Q: The target is a eukaryotic Sm domain-containing protein, whose residues carry no prefix here: MSTGGAEKPGSGVGGGGGGSVKTPSDFLKSIRGRPVVVKLNSGVDYRGILACLDGYMNIAMEQTEEYVNGQLKNKYGDAFIRGNNVLYISTSKQTLTDGA

The starting antibody Fv, numbered sequentially along its heavy (H:) and light (L:) chains, is: VH: QVQLKESGPGLVAPSQSLSITCTVSGFSLTELLIHWVRQPPGKGLEWLGMMYPDDFAVYNSALKSRLSISKDNSKSQVFLKMNSLQTDDTAMYYCASEDISNVNRLDYWGQGTSVTVSS VL: DIVMTQSPSSLAMSVGQKVTMNCKSSQSLYISNNGENALAWYQQKPGQSPKLLIYFASTRYSGVPDRFIGSGSGTDFTLTISSVEAEDLADYFCQQSIGTTVTFGGGTKVEIK

Backbone model:
């Protein structure tokens, strides 16, 4: 992984763990085209539609907005995020927080 | 080792479109970010955009409305198209590579291709 | 966009002198995951394409002589040539890659007098 193992999925080793998402690859495929929040280690959030993701956690997004301390700072449209700056990716609905 | 070579039209009339090809050898395009950078005569470097391996491009926000980057993996080529050329688009145009496994550096650059926009 | 400002715009030095040039970014270039800064320096000799000189602010690229020293962090960066040689006649550019786009500084022209 490009970010030194920043991936968050459960065990990918065999075993019939249950549920429909069993491997990291299955999870990544399941979230393409969905709204995501990409949290950087700096505390910056990018919110947008996940277009592409690779094994180095490099991320391509559409309709991307940059949030700092819950405040919208920039609108980028299409954006590329280098994986060595990514803390995690979440499919949780974006929630704006008033104030800094 | 990555090698890049640009080819373009040389002279273009104002209001016309520019098309430049970057031919890449020594690595697969699936492992590289390909950047486009231009340099007007006697001036500095201006980043135009880049092509991600999965047919996704990001552009300089000031120029985005006139730019299109595409590629053909089977030919190992990346294409830059710029519309509505003006004389201040006269520049040397470069492609450069960034390895997706070793980001934050443009390791290899092409020799550049000169484009003059003149009536 | 992240603005990169270089100073001075030009300078002239005699062979053997120390050359110092500066690059300032409008935002921090620090990458907390690995402790590096997303700052690269390029050398462009007359009539040539740019060549990568330094990445991560201070790491010399393969084949780059020891006299080229990158330093700084956050928003303030310096390229030093400890003892300039005639072949160092070039333009030098800094470049950020922390953002979703890439920007270059305006350049520093180094002349040998």

A: All structures and outcomes here are computed predictions, and none comes from an experiment.

Q: What do H:Ser101→Asn and H:Asn104→Lys, both in CDR-H3, do in the first round?

A: Predicted affinity decreases sharply from the start. H:Ser101 rested against Tyr56, and H:Asn104 hydrogen-bonded to Asn84. The variant has no reliable pose, so its contacts cannot explain the loss.

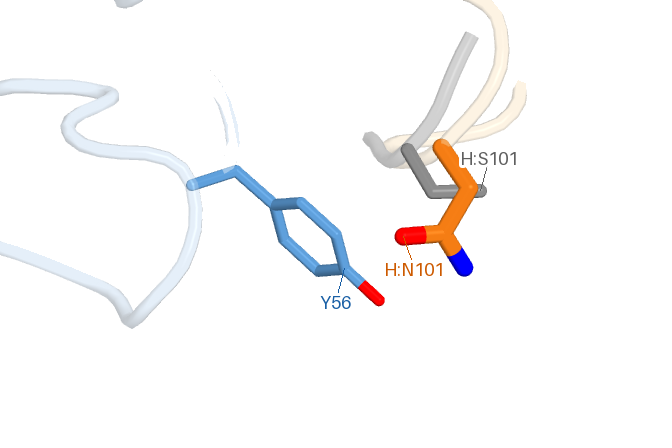
H:Ser101→Asn is overlaid on the earlier pose beside Tyr56, with the old side chain gray, the new one orange and the target blue. In every panel, a dashed line is a polar contact in that particular model; the text counts only contacts that most of the models share.

Q: What about H:Leu33→Lys in CDR-H1 with H:Glu98→Val in CDR-H3?

A: Computed binding falls steeply, again without a trustworthy pose. H:Leu33 lay against Phe80, and H:Glu98 formed a salt bridge with Arg82. Putting charge beside an aromatic ring while removing an arginine's partner plausibly harms both sites.

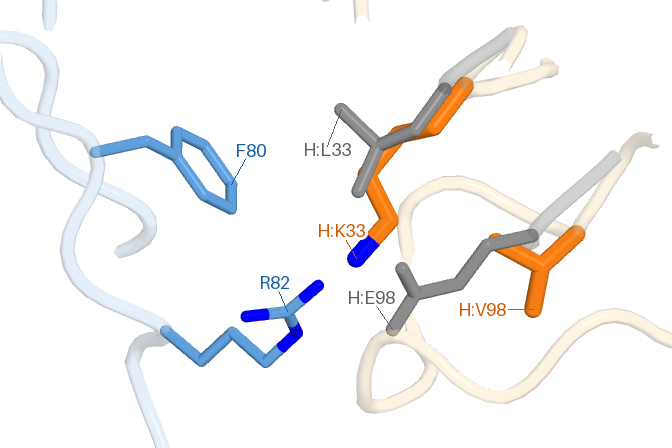
H:Leu33→Lys and H:Glu98→Val are overlaid on the earlier pose near Phe80 and Arg82.

Q: And H:Asp54→Phe in CDR-H2 with L:Ser97→Glu in CDR-L3?

A: This is a much poorer predicted binder. H:Asp54 touched Cys52, while L:Ser97 met Arg82 through packing and a backbone hydrogen bond. Both replacements are larger, but no dependable pose shows whether crowding is responsible.

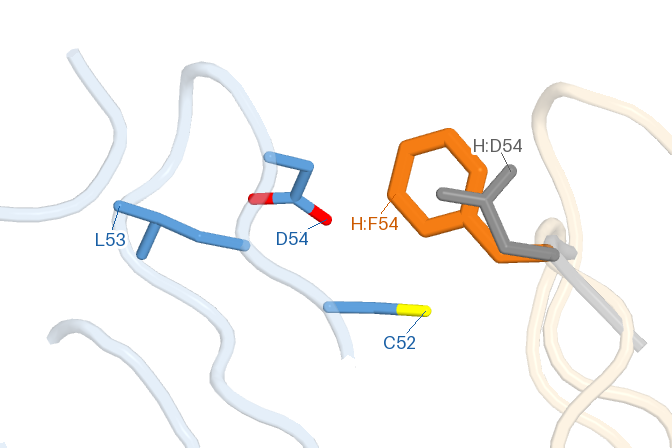
H:Asp54→Phe is overlaid on the earlier pose near the target's Cys52, Leu53 and Asp54.

Q: How do H:Ala57→Pro in CDR-H2 and L:Thr101→Arg in CDR-L3 fare?

A: Predicted affinity increases, making this the best design so far and the base for further edits. L:Thr101 had no lasting contact, whereas the long arginine hydrogen-bonds to the backbone of Tyr76 and Asp78, perhaps outweighing H:Val58's lost contact with Phe80. The proline, like the alanine, only grazes Asp78.

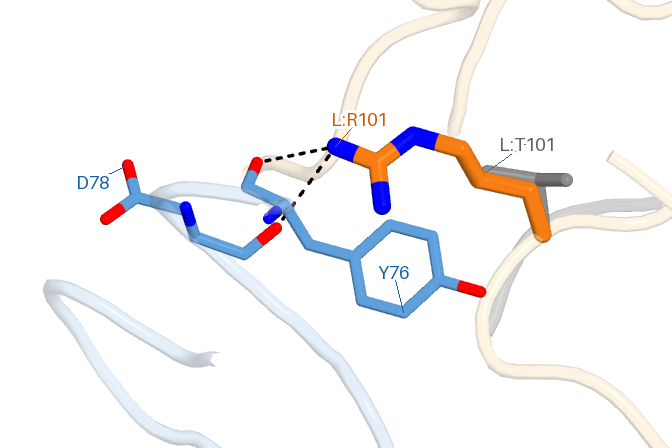
L:Thr101→Arg is shown with Tyr76 and Asp78.

Q: What comes of H:Ser101→Val with L:Ser32→Asp in CDR-L1?

A: The pair comes out behind in the prediction. Valine keeps the Tyr56 contact, but the aspartate merely touches Asn41, where serine hydrogen-bonded to the backbone. L:Thr100 also loses its bond to Phe80's backbone. These lost bonds may outweigh some added packing elsewhere.

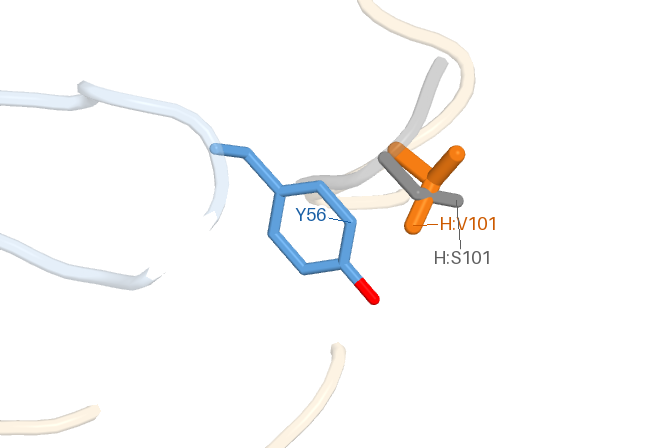
H:Ser101→Val is shown beside Tyr56.

Q: Next, L:Ile31→Met in CDR-L1 and L:Ile98→Phe in CDR-L3?

A: Computed binding goes down a long way. L:Ile31 touched Asn84 and Asn85, and methionine keeps only Asn84. Phenylalanine contacts Ser42 and Asn85, where isoleucine just brushed Asn85, but offers these polar residues no side-chain hydrogen bond. L:Thr100 also loses Tyr76 and its Phe80 bond.

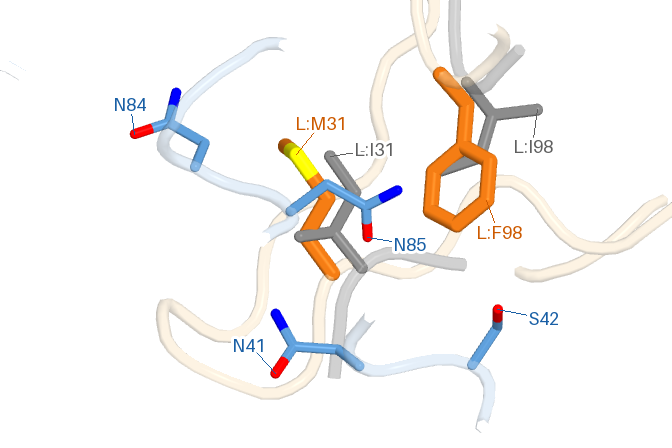
L:Ile31→Met and L:Ile98→Phe are shown with Asn41, Ser42, Asn84 and Asn85.

Q: What happens with H:Tyr52→Ala and H:Asp54→Ser in CDR-H2?

A: They come out ahead in the prediction and are carried forward. Alanine keeps the tyrosine's Phe80 contact but gives up Cys52 and a hydrogen bond to the target's Asp54. Serine still touches Cys52. Fewer contacts do not explain a gain, though removing negative charge near the target's Asp54 might.

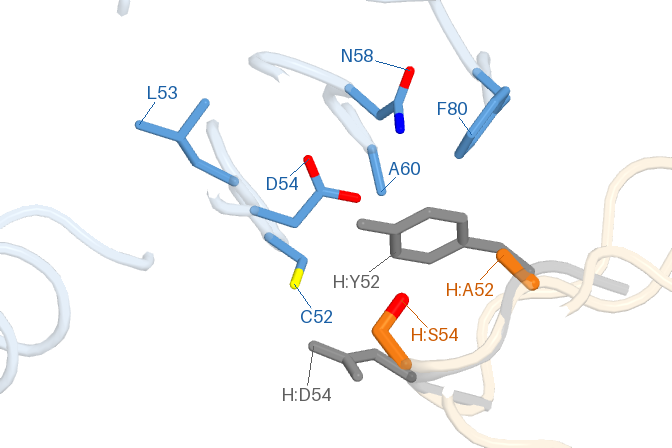
H:Tyr52→Ala and H:Asp54→Ser are shown with the target's Cys52, Asp54 and Phe80.

Q: How about H:Val58→Ala in CDR-H2, plus H:Ser101→Gly, H:Val103→Gln and H:Asn104→Leu?

A: Together they are expected to hurt badly, and the pose shifts. Alanine loses Ala79, and glycine hardly reaches Tyr56. Glutamine stays against Arg82 and adds a hydrogen bond to Asn58, but leucine can only touch Asn84 where asparagine bonded to it. H:Ile100's backbone bond to Asn58 also disappears.

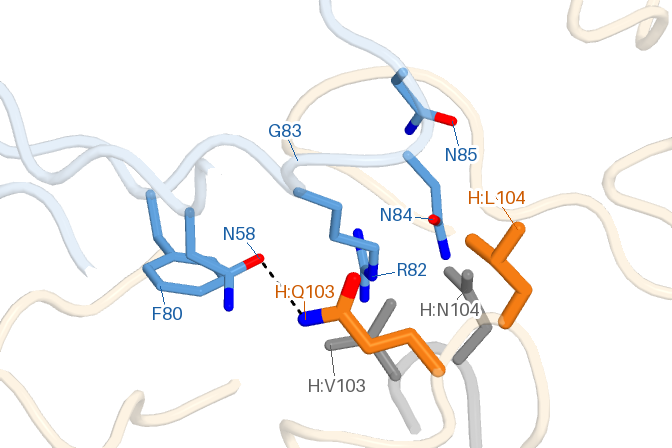
H:Val103→Gln and H:Asn104→Leu are shown with Asn58, Arg82 and Asn84.

Q: And H:Pro53→His in CDR-H2, H:Ser101→Arg, L:Tyr30→Leu in CDR-L1 and L:Ile98→Tyr?

A: Computed binding goes up, and all four join the best design so far. Where proline made no lasting contact, histidine hydrogen-bonds to the target's Asp54 and leans on Phe80. L:Tyr98 packs against Asn85 and bonds to Ser42, using a hydroxyl that phenylalanine lacked. Arginine keeps the Tyr56 contact, and L:30 stays off the target. The new bonds may help, though no edit is isolated.

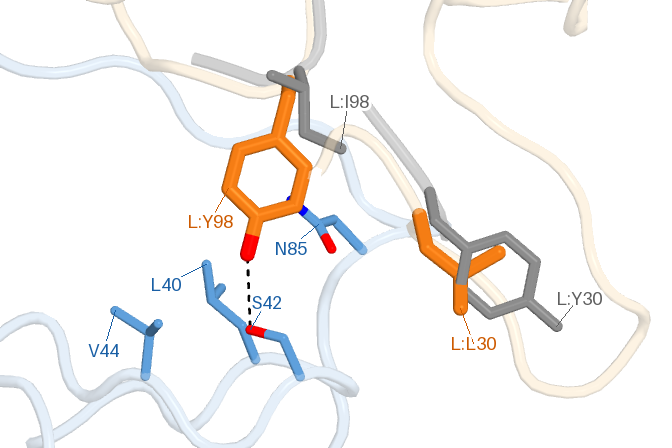
L:Ile98→Tyr and L:Tyr30→Leu are shown with Leu40, Ser42, Val44 and Asn85.

Q: What of H:Ser54→Asp, H:Ile100→Val in CDR-H3, L:Ile31→His and L:Thr100→Ser in CDR-L3?

A: Predicted affinity decreases. H:54 still touches Cys52 but regains its charge near the target's Asp54, a possible cost. Valine preserves the Tyr56 and Asn58 contacts. Histidine keeps Asn85 but drops a backbone bond to Asn41, and the smaller serine trades packing against Tyr76 for Phe80.

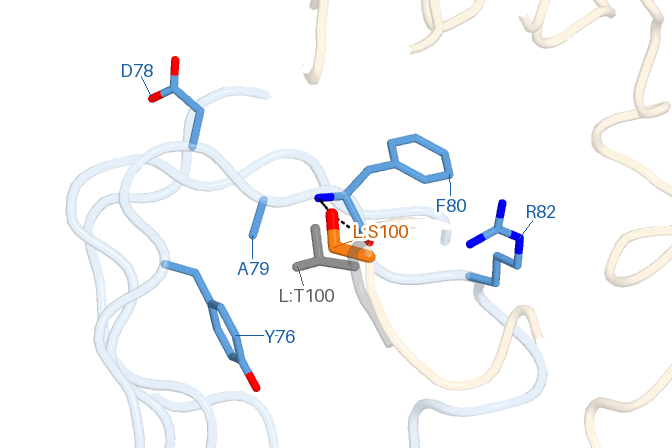
L:Thr100→Ser is shown with Tyr76, Ala79 and Phe80.

Q: What does the round with H:Asn104→Tyr and L:Thr100→Arg give?

A: It gives a far poorer predicted binder with no reliable pose. H:Asn104 bonded to Asn84, while L:Thr100 nestled against Tyr76 and Ala79 and bonded to Phe80's backbone. Either bulky replacement may be hard to accommodate.

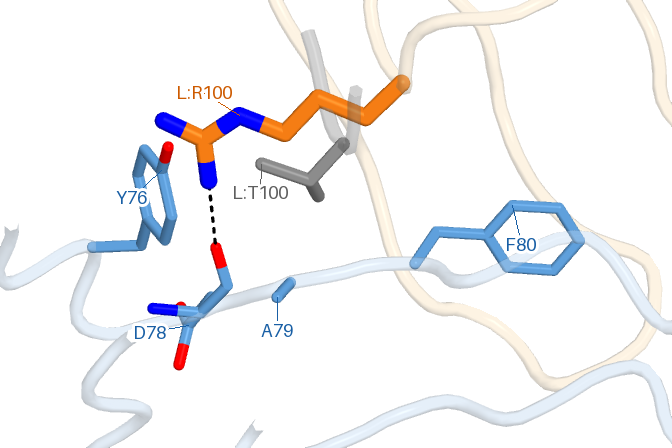
L:Thr100→Arg is overlaid on the earlier pose near Tyr76, Ala79 and Phe80.

Q: And L:Ser97→Asp with L:Thr100→Ala?

A: Computed binding is essentially unchanged, so neither is kept. Aspartate adds a salt bridge to the existing Arg82 contact. Alanine still touches Tyr76 and Ala79 but lacks the hydroxyl to bond with Phe80's backbone. Gain and loss may cancel.

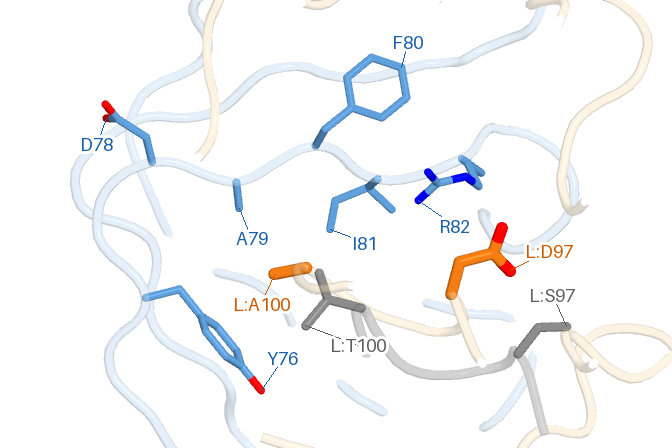
L:Thr100→Ala and L:Ser97→Asp are shown with Tyr76, Ala79, Phe80 and Arg82.

Q: How do H:Glu98→Asp and L:Tyr98→Asp compare?

A: They come out far behind in the prediction. The shorter H:Asp98 still pairs with Arg82, but the pose moves, and H:Asn104 loses its Asn84 bond. L:Asp98 exchanges the Ser42 bond and Asn85 packing for a backbone bond to Asn85. Keeping the salt bridge is apparently not enough.

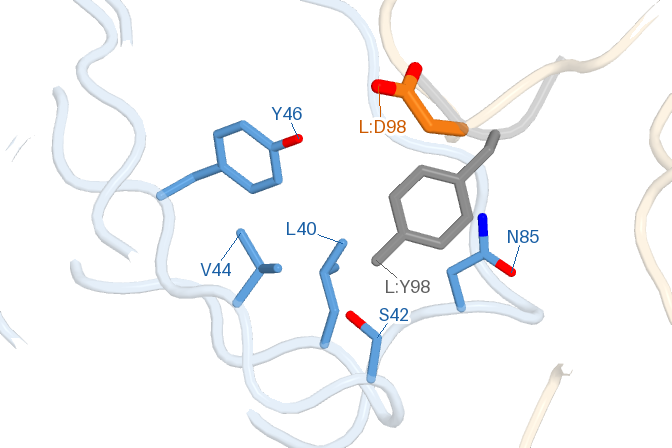
L:Tyr98→Asp is shown with Ser42, Tyr46 and Asn85.

Q: What about H:His53→Asn, H:Ser54→Tyr, H:Val58→Phe and L:Ile31→Val?

A: Predicted affinity holds about level, and the best design so far stands. Tyrosine spreads beyond Cys52, bonding to the backbone of Asn58 and Ala60, and phenylalanine extends from Ala79 to Ala60, Asp78 and Phe80. Valine retains Asn41 and Asn85. Asparagine keeps the bond to the target's Asp54, but both it and H:Ala52 lose Phe80, perhaps offsetting the gains.

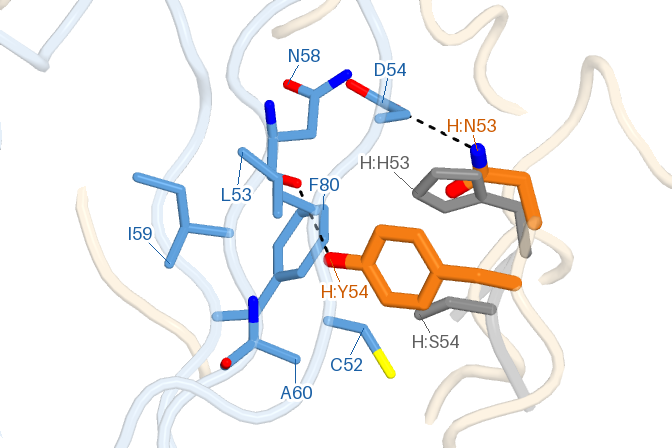
H:Ser54→Tyr and H:His53→Asn are shown with the target's Cys52, Asp54, Asn58, Ala60 and Phe80.

Q: And H:Glu98→Leu with L:Thr100→Pro?

A: These are expected to hurt greatly. Leucine loses the Arg82 salt bridge and finds no other partner. Proline adds Tyr46 to the Tyr76 and Ala79 contacts but cannot bond to Phe80's backbone. The alanine variant lost that bond without falling behind, which casts suspicion on the salt bridge or proline's rigidity.

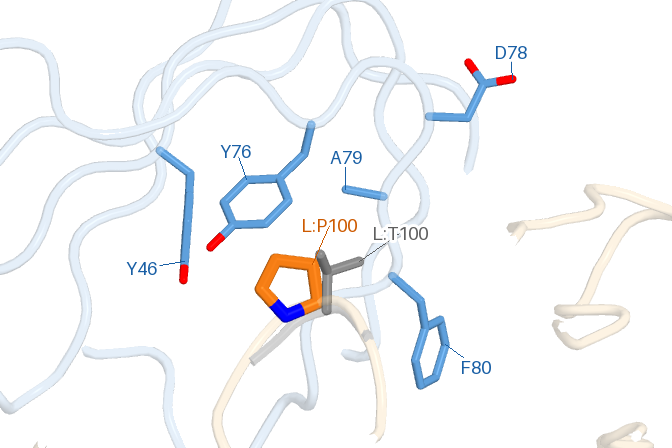
L:Thr100→Pro is shown with Tyr46, Tyr76, Ala79 and Phe80.

Q: What follows from H:Phe56→Thr in CDR-H2 and L:Tyr98→Gly?

A: Computed binding goes down. The phenylalanine ring covered Ala51, Ala60, Glu62 and Asp78, while threonine reaches only Ala60 and Asp78. Glycine makes a backbone bond to Asn85 but gives up the tyrosine's packing and Ser42 bond. Both sites probably miss their rings.

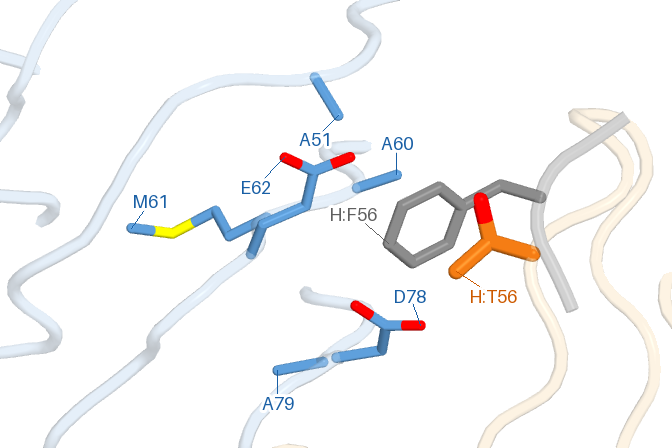
H:Phe56→Thr is shown with Ala51, Ala60, Glu62 and Asp78.

Q: How about H:Phe56→Trp with L:Arg101→Lys?

A: The variant is a poorer predicted binder. Tryptophan covers the same residues as phenylalanine, while lysine loses arginine's bond to Tyr76's backbone, and L:Thr100 slips off Tyr76. This suggests that arginine's reach and hydrogen bonding matter beyond its charge, though tryptophan may contribute to the loss.

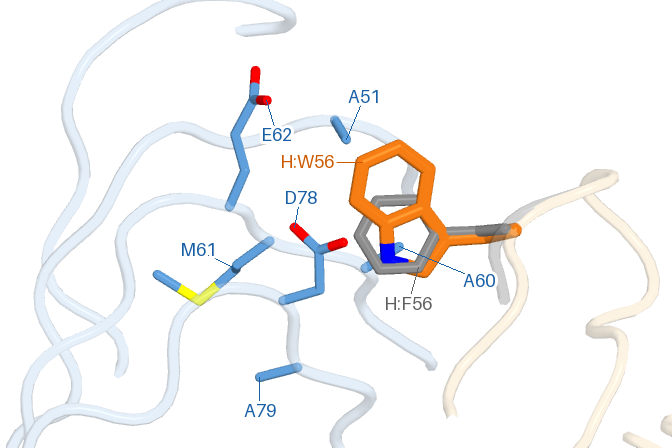
H:Phe56→Trp is shown with Ala51, Ala60, Glu62 and Asp78.

Q: Which design is best overall?

A: The one from round nine, which has a confidently modelled interface and is a far better predicted binder than the start. It carries H:Tyr52→Ala, H:Pro53→His, H:Asp54→Ser, H:Ala57→Pro, H:Ser101→Arg, L:Tyr30→Leu, L:Ile98→Tyr and L:Thr101→Arg.

Its sequence is: VH: QVQLKESGPGLVAPSQSLSITCTVSGFSLTELLIHWVRQPPGKGLEWLGMMAHSDFPVYNSALKSRLSISKDNSKSQVFLKMNSLQTDDTAMYYCASEDIRNVNRLDYWGQGTSVTVSS VL: DIVMTQSPSSLAMSVGQKVTMNCKSSQSLLISNNGENALAWYQQKPGQSPKLLIYFASTRYSGVPDRFIGSGSGTDFTLTISSVEAEDLADYFCQQSYGTRVTFGGGTKVEIK

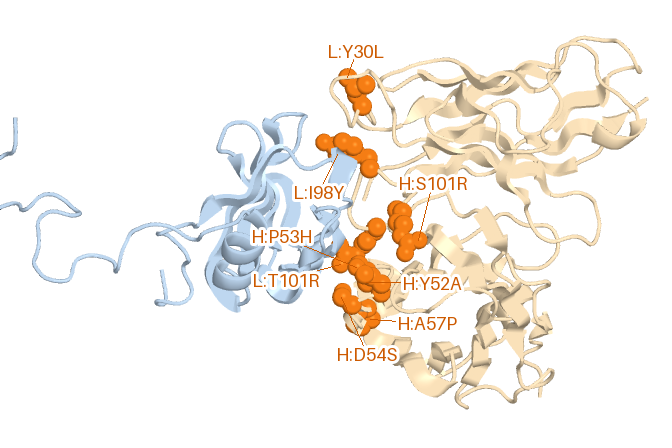
The final complex is shown with the target pale blue, the binder pale orange and the changed side chains as orange spheres.

Q: What does this target want from a binder?

A: Edits always came in groups, so preferences at single positions are inferences. The predictions favor surrounding Phe80 with H:Leu33, H:Met50, H:Ala52 and H:His53, laying H:Phe56 over Ala51 and Ala60, and setting H:Ile100 and H:Arg101 against Tyr56.

Around that packing they favor well-placed polar groups: glutamate at H:98 for Arg82, asparagine at H:104 for Asn84, histidine at H:53 for the target's Asp54, tyrosine at L:98 for Ser42, and arginine at L:101 for Tyr76's backbone. Isoleucine or valine suits L:31, and a small residue such as threonine suits L:100.

They argue against replacing H:Glu98 or H:Asn104, since every variant that does so falls far behind. They also disfavor negative charge at H:54, bulk at L:100, and shrinking H:Phe56 or L:Tyr98. Extra contacts alone do not guarantee higher predicted affinity.